The target is the Gammaproteobacteria phosphohistidine phosphatase SixA: MRIYIMRHGEAENFAPSDAERPLTQRGRSQSAQIATQLHERLNQQPIDWVWVSPYLRAQQTWQTLADVLSEPKQISTVADITPYGEAEEVAAYLKAAIDVERPESVLLVSHLPLVGYLTAELDPSIQPPMFRTSAIAALEYNPETGRAEFLWQDVPQ

The starting binder is an antibody Fv: VH: QVQLVQSGAEVKKPGASVKVSCKASGYAFIISHIHWVRQAPGQGLEWMGRIKPLLGKTKYAPRLQDRVTMTRDTSTSTVYMELSSLRSEDTAVYYCARSTFIDPGLDYWGQGTTVTVSS VL: DVVMTQSPLSLPVTLGQPASISCKSSQSLLLFKSYFFLNWFQQRPGQSPRRLIYEASKRASGVPDRFSGSGSGTDFTLKISRVEAEDVGVYYCMQNLLLPYTFGQGTRLEIK

Here is the predicted structure of the unmutated complex.
């Protein structure tokens, strides 16, 4: 099954709080570009689960993707994938949830540093990849072995 | 159907400890979280803490962190809450309540366990 | 800690009439336009709390449609369109944005 890990789009520098920093116009445009590329890779098939950080910039990134992608089976806001999320804990919960419910695909919309450390936690054979804003990584996860393999990363142009 | 079944009522003296159990059924215990909330007689609700069963990680309310301990037994799908150095102010009904990774609200509650602390 | 303040604390209502309960938080619970970390619970006499509303306005499974939630930022409202005898009890709001989770003082609804 496929796991996709995405960093939110470019965000404004100023807001009432860090959690309330909205996407810039460029952040929306780059996220839409990634969404188009992902939709093609999916052959227009939906993602089963979408997990989104409660932070506004992650939520707005997902909304931009949702305008392009097919409707997912389930969308959830997940508090543990904020910038302060712990990669080991998040990877353990993600694997356990996949092993119980067996979705065919999962997308996480999250932040630095978590997205890089989570990718390497799932595939320990690699170093944490760098994520530019709106970058998305794909892994192939086998729930029978509990192992994942990093496949590719797309970055906006 | 989700169920949370708690251990029976307890009467304790000041300075003692109490250990209340919460047995979960009808869902995947390991990927959910158990919170503890207490209610003193005629009073409102006070959050005490939460345990995440997968790795056994806990967070406690700052007012209670020196006296409260939460543990789990994954083989029996059971969470335990232990409160030490009991005072008369700890007399309350103690509830366990569930949250999940995707729904952090308290969606299902146990029946409650009355703990009475009297000299 | 986030302070949650309910009003009124006592709410006598005539059967079949509407009821409204206010909850204010000491800080914003909004992280997105309609995504609020606010819940409403009902506690009938001698029973455990039961969740009525989550995310400020979403009804929990099995909750009658006469219950509705609304609000913005720091100000939230639970409404009952027509009060029934079974609605007697104490209603609590709760924020789940930050630990510790915190509750309002409760609103006791009674039939007069």
């Amino acid at each position: 099954m496929r796991i996709y890990i995405m960093r939110h789009g470019e965000a404004e520098n100023f807001a009432p709080s860090d959690a309330e920093r909205p996407l810039t116009q460029r952040g929306r445009s780059q996220s839409a570009q990634i969404a188009t590329q992902l939709h093609e890779r999916l052959n227009q098939q939906p993602i089963d689960w979408v997990w989104v950080s409660p932070y506004l910039r992650a939520q707005q990134t997902w909304q931009t993707l949702a305008d392009v992608l097919s409707e997912p089976k389930q969308i959830s806001t997940v508090a543990d994938i904020t910038p302060y999320g712990e990669a080991e804990e998040v990877a353990a919960y993600l694997k356990a949830a996949i092993d119980v419910e067996r979705p065919e695909s999962v997308l996480l919309v999250s932040h630095l540093p978590l997205v890089g450390y989570l990718t390497a936690e799932l595939d320990p054979s690699i170093q944490p990849p760098m994520f530019r804003t709106s970058a998305i990584a794909a892994l192939e996860y086998n729930p029978e072995t509990g192992r994942a393999e990093f496949l590719w990363q797309d970055v906006p142009q | 159907q989700v169920q949370l079944v708690q251990s029976g009522a307890e009467v304790k003296k000041p300075g003692a400890s109490v250990k209340v159990s919460c047995k979960a059924s009808g869902y995947a215990f390991i990927i959910s979280h158990i919170h503890w909330v207490r209610q003193a007689p005629g009073q409102g609700l006070e959050w005490m803490g939460r345990i995440k069963p997968l790795l056994g990680k806990t967070k406690y309310a700052p007012r209670l962190q020196d006296r409260v301990t939460m543990t789990r037994d994954t083989s029996t799908s059971t969470v335990y809450m232990e409160l030490s150095s009991l005072r008369s102010e700890d007399t309350a009904v103690y509830y366990c309540a569930r949250s999940t990774f995707i729904d952090p609200g308290l969606d299902y509650w146990g029946q409650g366990t009355t703990v009475t602390v009297s000299s | 800690d986030v302070v949650m303040t309910q009003s009124p604390l006592s709410l006598p209502v005539t059967l079949g009439q509407p009821a409204s309960i206010s909850c204010k938080s000491s800080q914003s619970l909004l992280l997105f336009k309609s995504y609020f970390f606010l819940n409403w619970f009902q506690q009938r006499p001698g029973q455990s709390p039961r969740r009525l509303i989550y995310e400020a306005s979403k009804r929990a499974s099995g909750v009658p449609d006469r219950f509705s939630g609304s609000g913005s930022g720091t100000d939230f409202t639970l409404k009952i369109s027509r009060v029934e005898a079974e609605d007697v009890g104490v209603y609590y709001c709760m924020q789940n944005l930050l630990l510790p989770y915190t509750f309002g003082q409760g609103t006791r609804l009674e039939i007069k």

The site spans a helical face of the target (Ala92, Tyr93, Ala96, Ala97, Val100), nearby acids (Asp80, Glu86, Glu89), and strand and loop residues around Trp51, Pro54 and Val78. Antibody residues are marked heavy or light, and unmarked residues belong to the target. Numbering is sequential along each chain. All structures here are predicted, and every binding outcome is computed from them rather than measured. Each candidate is built on, and compared with, the best design so far, called the working design.

The first candidate combines heavy Ile31Leu, where isoleucine rests on Ala96 and Ala97, with light Leu31Ile, where leucine touches Pro54. For this pair, predicted binding to the target is higher. Heavy Leu31 keeps both alanines and reaches Val100, while light Ile31 stays on Pro54. Fuller coverage of the helix may explain the gain, although neither substitution is tested alone. Both are carried forward.

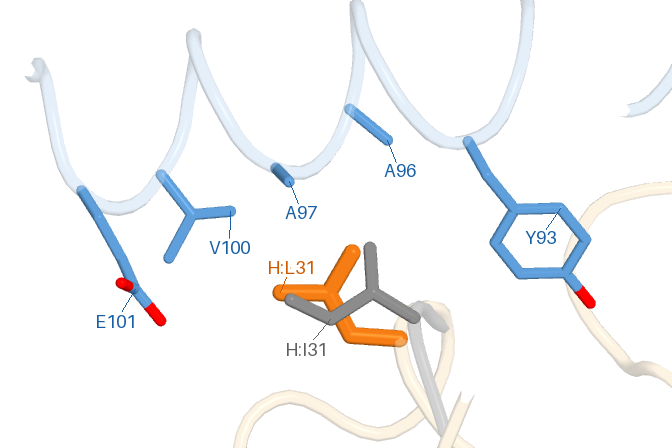
Heavy Ile31Leu beside Ala96, Ala97 and Val100, with the old side chain gray, the new one orange and target residues blue. Throughout, dashed lines are the polar contacts of just the one model drawn; the text counts only contacts that most of the models share.

Heavy Phe101Arg replaces a CDR-H3 ring that lies against Trp51, Val78, Asp80 and Tyr93. This variant is expected to bind the target worse. Arginine retains Trp51 and Tyr93, hydrogen-bonds to Gln74 and forms a salt bridge with target Glu101, but it leaves Val78 and Asp80, and heavy Ile102 loses Ser76. The polar contacts apparently cannot make up for the ring's packing.

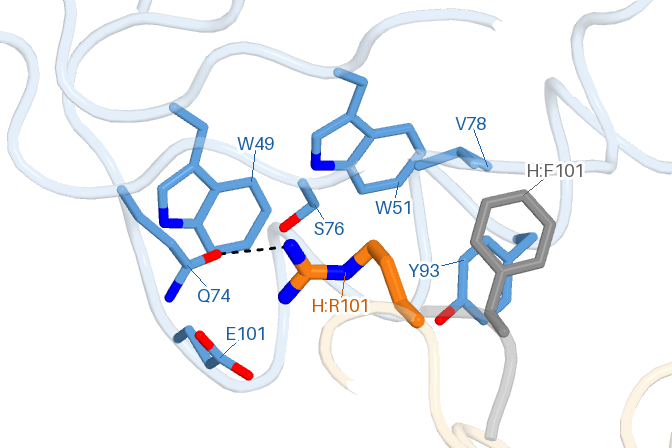
Heavy Phe101Arg among target Trp51, Gln74, Val78, Tyr93 and Glu101.

Heavy Leu54Met and heavy Ile102Leu alter a leucine touching Ala92, Tyr93 and Ala96 and an isoleucine touching Ser76. The variant loses predicted affinity. Heavy Met54 gives up Ala96, and heavy Leu102 moves to Trp51 and Val78. Elsewhere, heavy Leu31 trades Ala97 for Tyr93, and light Lys33 hydrogen-bonds to Gln63. A poorer fit along the helix is plausible, but either substitution could be responsible.

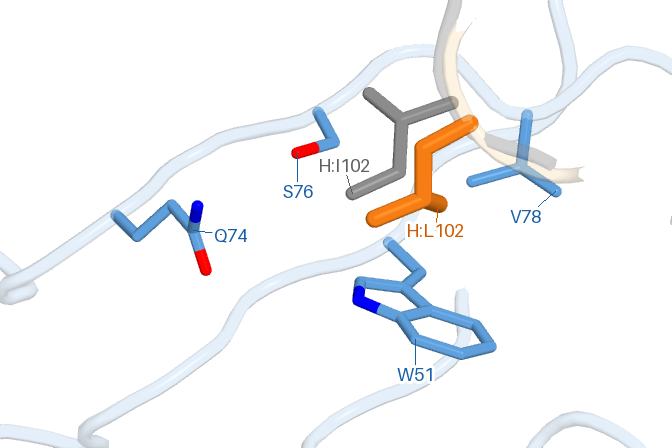
Heavy Ile102Leu near Trp51, Gln74, Ser76 and Val78.

Light Phe32Leu changes a ring lying on Leu56, Gln59 and Gln63, while light Tyr35Phe changes one that grazes Thr77. Introduced into the working design, the pair roughly preserves computed binding and is not retained. Light Leu32 covers Pro54, Tyr55 and Leu56, and light Phe35 settles against Thr77, suggesting an exchange of contacts of similar value.

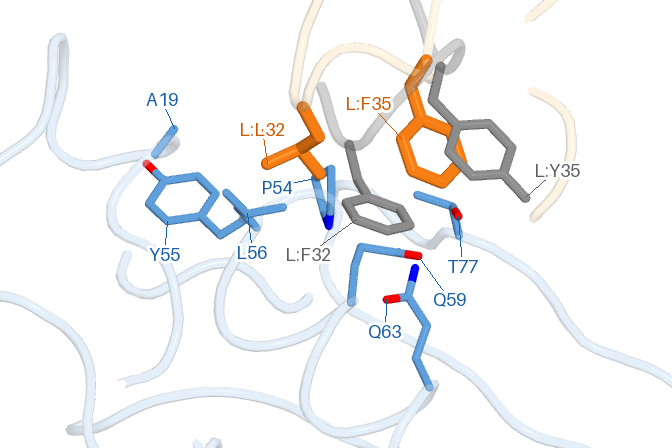
Light Phe32Leu and Tyr35Phe with target Pro54, Tyr55, Leu56, Gln59, Gln63 and Thr77.

Heavy Ala28Met and heavy Leu55Tyr enlarge an alanine at the edge of Val100 and a leucine resting on Ala92. For these substitutions, predicted binding is far lower. The complex cannot be modelled reliably, so new contacts are unknown. Either larger side chain might crowd the helix.

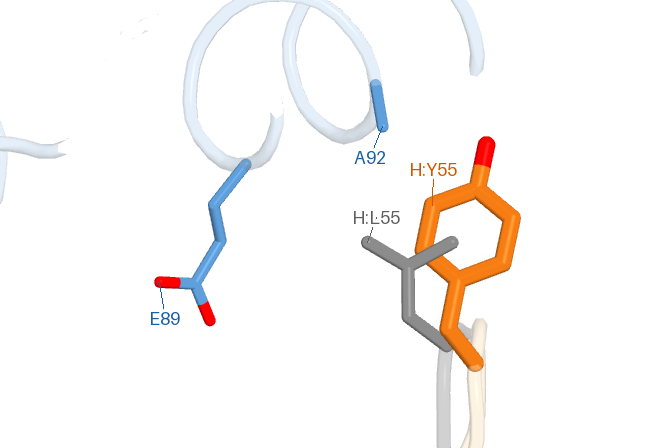
Heavy Leu55Tyr near Glu89 and Ala92, with the variant superposed on the earlier design's pose.

The next candidate pairs heavy Ile30Leu, at a residue that only brushes Tyr93, with light Phe32Asn, at the ring on Leu56, Gln59 and Gln63. It is predicted to bind about equally, and the working design stands. Heavy Leu30 remains peripheral. Light Asn32 keeps Leu56 and hydrogen-bonds to the Pro54 backbone, while heavy Lys57 gains a salt bridge with Glu89. These polar interactions may offset the loss of the ring.

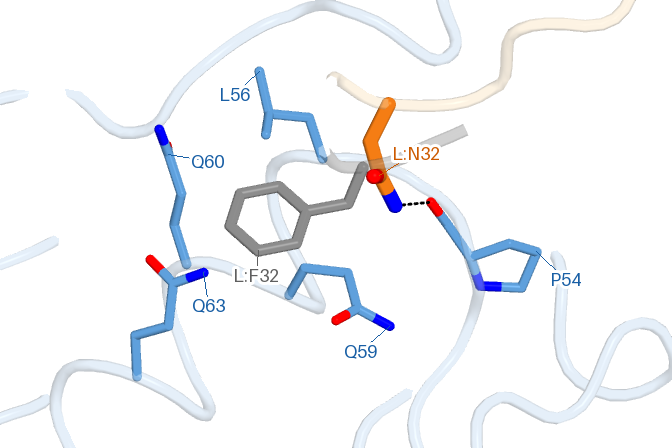
Light Phe32Asn beside Pro54, Leu56, Gln59 and Gln63.

The same light Phe32Asn is then combined with heavy Leu31Val, which shortens the side chain spanning Ala96, Ala97 and Val100. This variant suffers a large loss of predicted affinity and yields no dependable bound structure. Since the asparagine is tolerated in the preceding candidate, suspicion falls on valine, which may be too short to cover the helical patch.

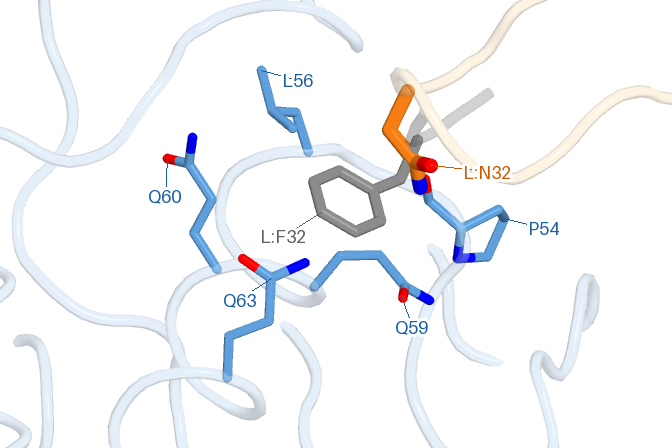
Light Phe32Asn with Pro54, Leu56, Gln59, Gln60 and Gln63.

Heavy Leu31Phe alters that same helix-facing leucine, and heavy Phe101Glu replaces the ring on Trp51, Val78, Asp80 and Tyr93. Together they loosen modelled binding. Heavy Phe31 keeps the leucine's contacts and adds Tyr93. Heavy Glu101 hydrogen-bonds to the backbone of Ala79 and Asp80, but loses Trp51 and brings its negative charge close to that of Asp80. Heavy His33 and heavy Lys52 also part from Tyr93. Repulsion and lost aromatic packing are likely causes, although the substitutions cannot be separated.

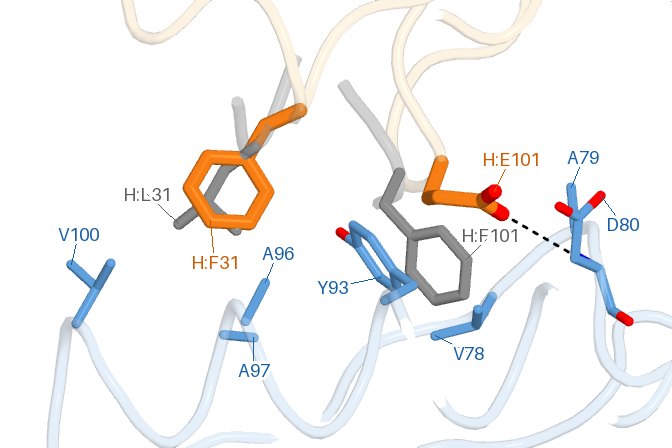
Heavy Phe101Glu and Leu31Phe with target Ala79, Asp80, Tyr93, Ala96 and Val100.

Heavy Ile102Glu puts an acid in place of the side chain touching Ser76. For this substitution, computed binding is much lower. No trustworthy pose emerges to show why. One possibility is that a carboxylate is costly to strip of water beside the hydrophobic Trp51 and Val78.

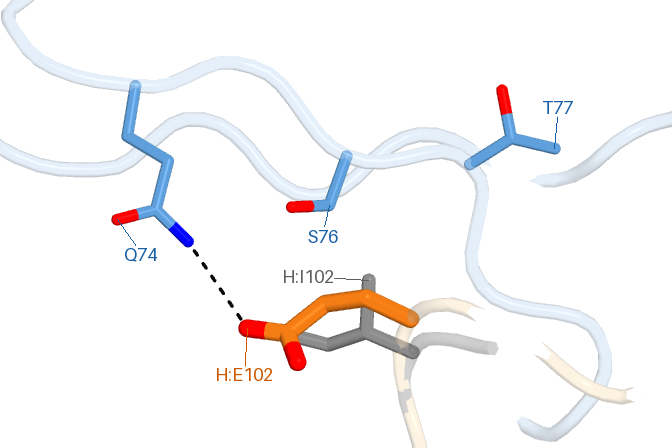
Heavy Ile102Glu near Gln74, Ser76 and Thr77.

Heavy Leu31Val is next paired with light Phe32Met, again changing the leucine on Ala96, Ala97 and Val100 and the ring on Leu56, Gln59 and Gln63. The variant is expected to bind far worse, and its placement on the target is uncertain. Both candidates carrying heavy Val31 thus fare alike, which strengthens the case against valine without isolating it.

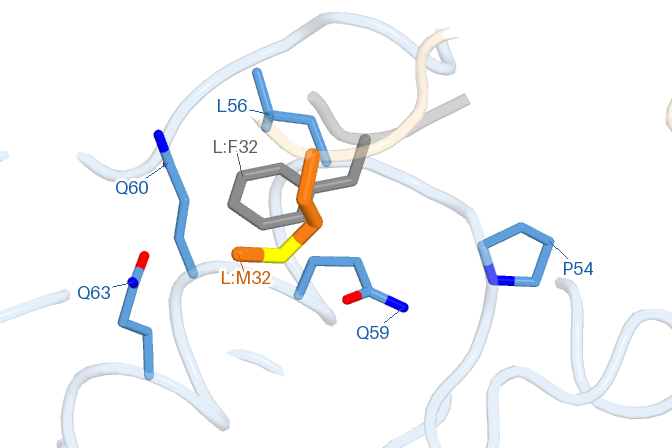
Light Phe32Met beside Pro54, Leu56, Gln59 and Gln63.

Heavy Ala28Ser and heavy Ile102Thr introduce hydroxyl groups where alanine skims Val100 and isoleucine meets Ser76. The variant approximately keeps its predicted affinity and is not adopted. Both new residues maintain those contacts, although heavy Lys52 leaves Tyr93. Threonine, uncharged and branched like isoleucine, seems to fit where glutamate does not.

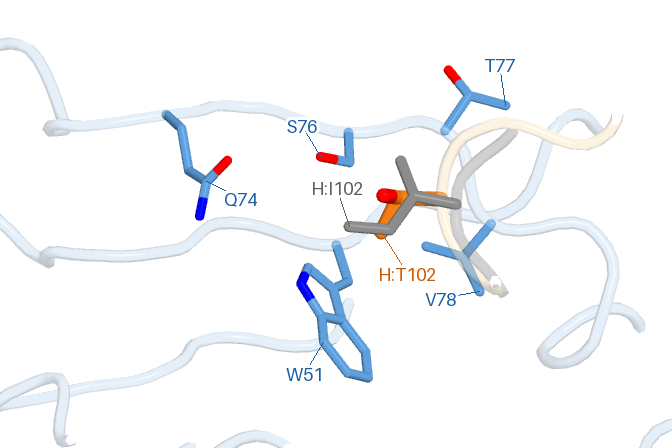
Heavy Ile102Thr among Trp51, Gln74, Ser76 and Val78.

Heavy Gly56Asp adds a side chain at a CDR-H2 position with no persistent target contact. Built into the working design, it tightens predicted binding and is carried forward. The aspartate also makes no lasting contact, and heavy Lys52 loses its packing against Tyr93, so the contacts do not explain the gain. An effect on loop conformation is possible.

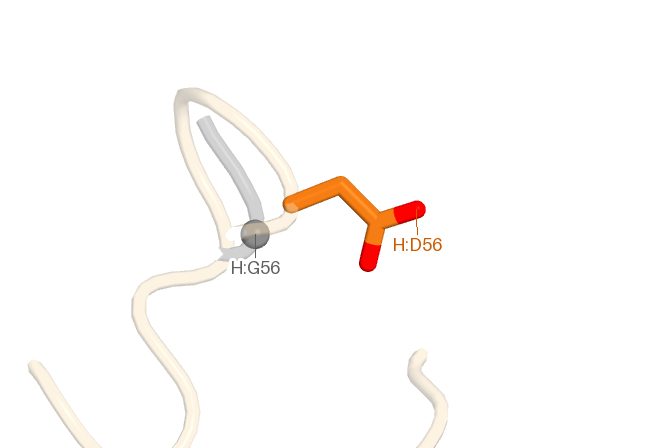
Heavy Gly56Asp, with no target residue close enough to be drawn.

Heavy Ile102Thr, where isoleucine now touches Trp51 and Ser76, is joined by light Ile31Val, where isoleucine lies on Pro54 and Tyr55. For this pair, modelled binding is about steady, and the working design is unchanged. Heavy Thr102 holds both contacts, whereas light Val31 only grazes Ala19 and Glu20. The packing of light Ile31 therefore appears dispensable in this setting.

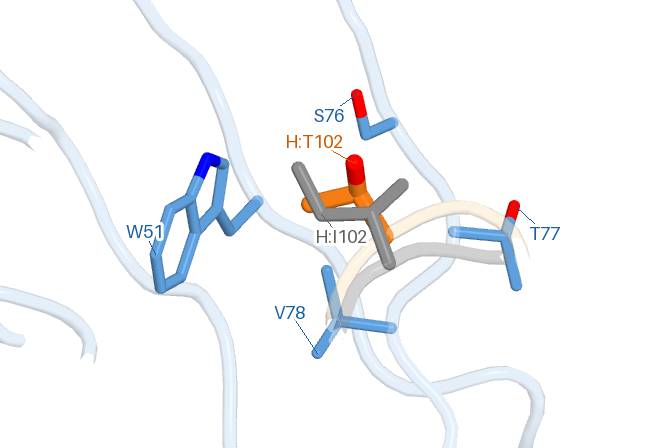
Heavy Ile102Thr with Trp51, Ser76, Thr77 and Val78.

Heavy Leu54Phe places a ring where leucine sits across Ala92, Tyr93 and Ala96. This variant is predicted to bind much worse. The phenylalanine touches only Ala92, and the neighbouring heavy Leu55 loses its own contact with that residue. The rigid ring probably cannot settle against the helix as leucine does.

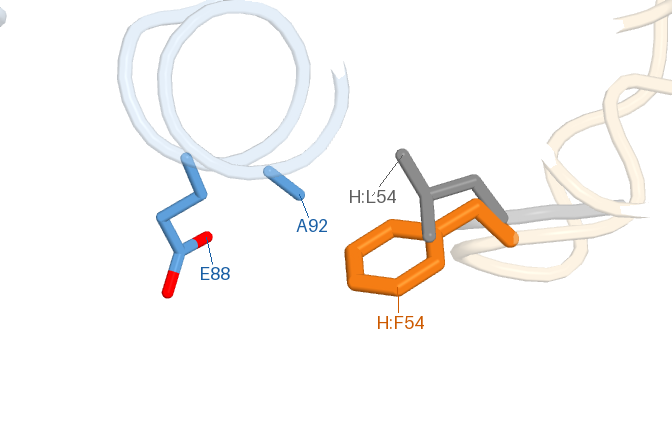
Heavy Leu54Phe near Glu88 and Ala92, with the old binder superposed on the new pose.

Light Phe32Gly removes the side chain that now rests on Leu56 and Gln59. The variant gains greatly in predicted affinity and becomes the working design. Glycine makes only glancing contact with Ala19, Glu20, Pro54 and Leu56, but the adjacent light Lys33 forms a salt bridge with Glu20 and lies against Leu56. Heavy Ile102 loses Ser76. The vacated space or added backbone freedom may let the lysine approach, which it does not do in this way with leucine or asparagine next to it.

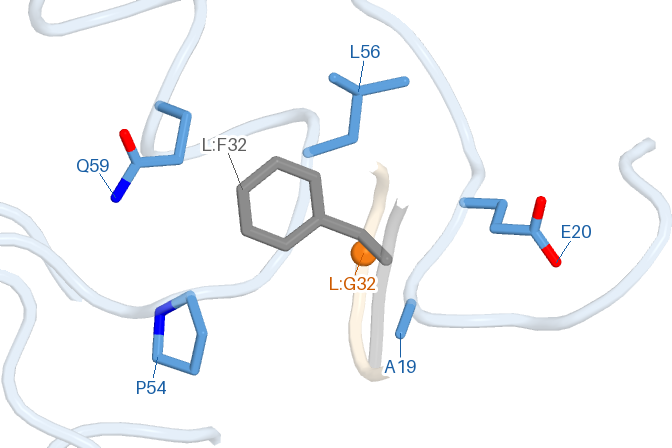
Light Phe32Gly among Ala19, Glu20, Pro54, Leu56 and Gln59.

The best design overall carries heavy Ile31Leu, heavy Gly56Asp, light Leu31Ile and light Phe32Gly, and is predicted to bind far better than the starting antibody.

Its sequence is: VH: QVQLVQSGAEVKKPGASVKVSCKASGYAFILSHIHWVRQAPGQGLEWMGRIKPLLDKTKYAPRLQDRVTMTRDTSTSTVYMELSSLRSEDTAVYYCARSTFIDPGLDYWGQGTTVTVSS VL: DVVMTQSPLSLPVTLGQPASISCKSSQSLLIGKSYFFLNWFQQRPGQSPRRLIYEASKRASGVPDRFSGSGSGTDFTLKISRVEAEDVGVYYCMQNLLLPYTFGQGTRLEIK

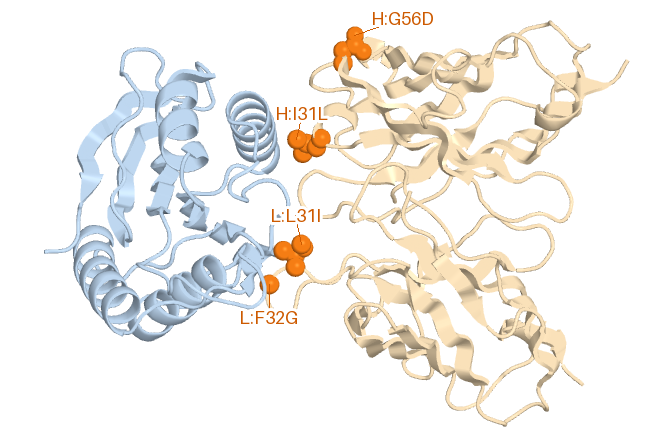
The whole final complex, with the target pale blue, the binder pale orange and side chains that differ from the start as orange spheres.

Against this target, the predictions favor a close-fitting hydrophobic centre bordered by positive charge. Leucines at heavy positions 31, 54 and 55 cover the helix, heavy His33 hydrogen-bonds to Tyr93, and the ring of heavy Phe101 spans Trp51, Val78 and Tyr93. Heavy position 102 suits an uncharged, branched residue such as isoleucine or threonine. Around this centre, heavy Lys52 pairs with Glu89, heavy Lys57 with Glu86 and Glu89, and light Lys33 with Glu20. Glycine is preferred at light position 32, as is aspartate at heavy position 56, although neither packs firmly against the target.

The predictions disfavor charge at heavy positions 101 and 102 and phenylalanine at heavy position 54. On the weaker evidence of paired substitutions, they also argue against valine at heavy position 31 and against enlarging heavy positions 28 and 55 together.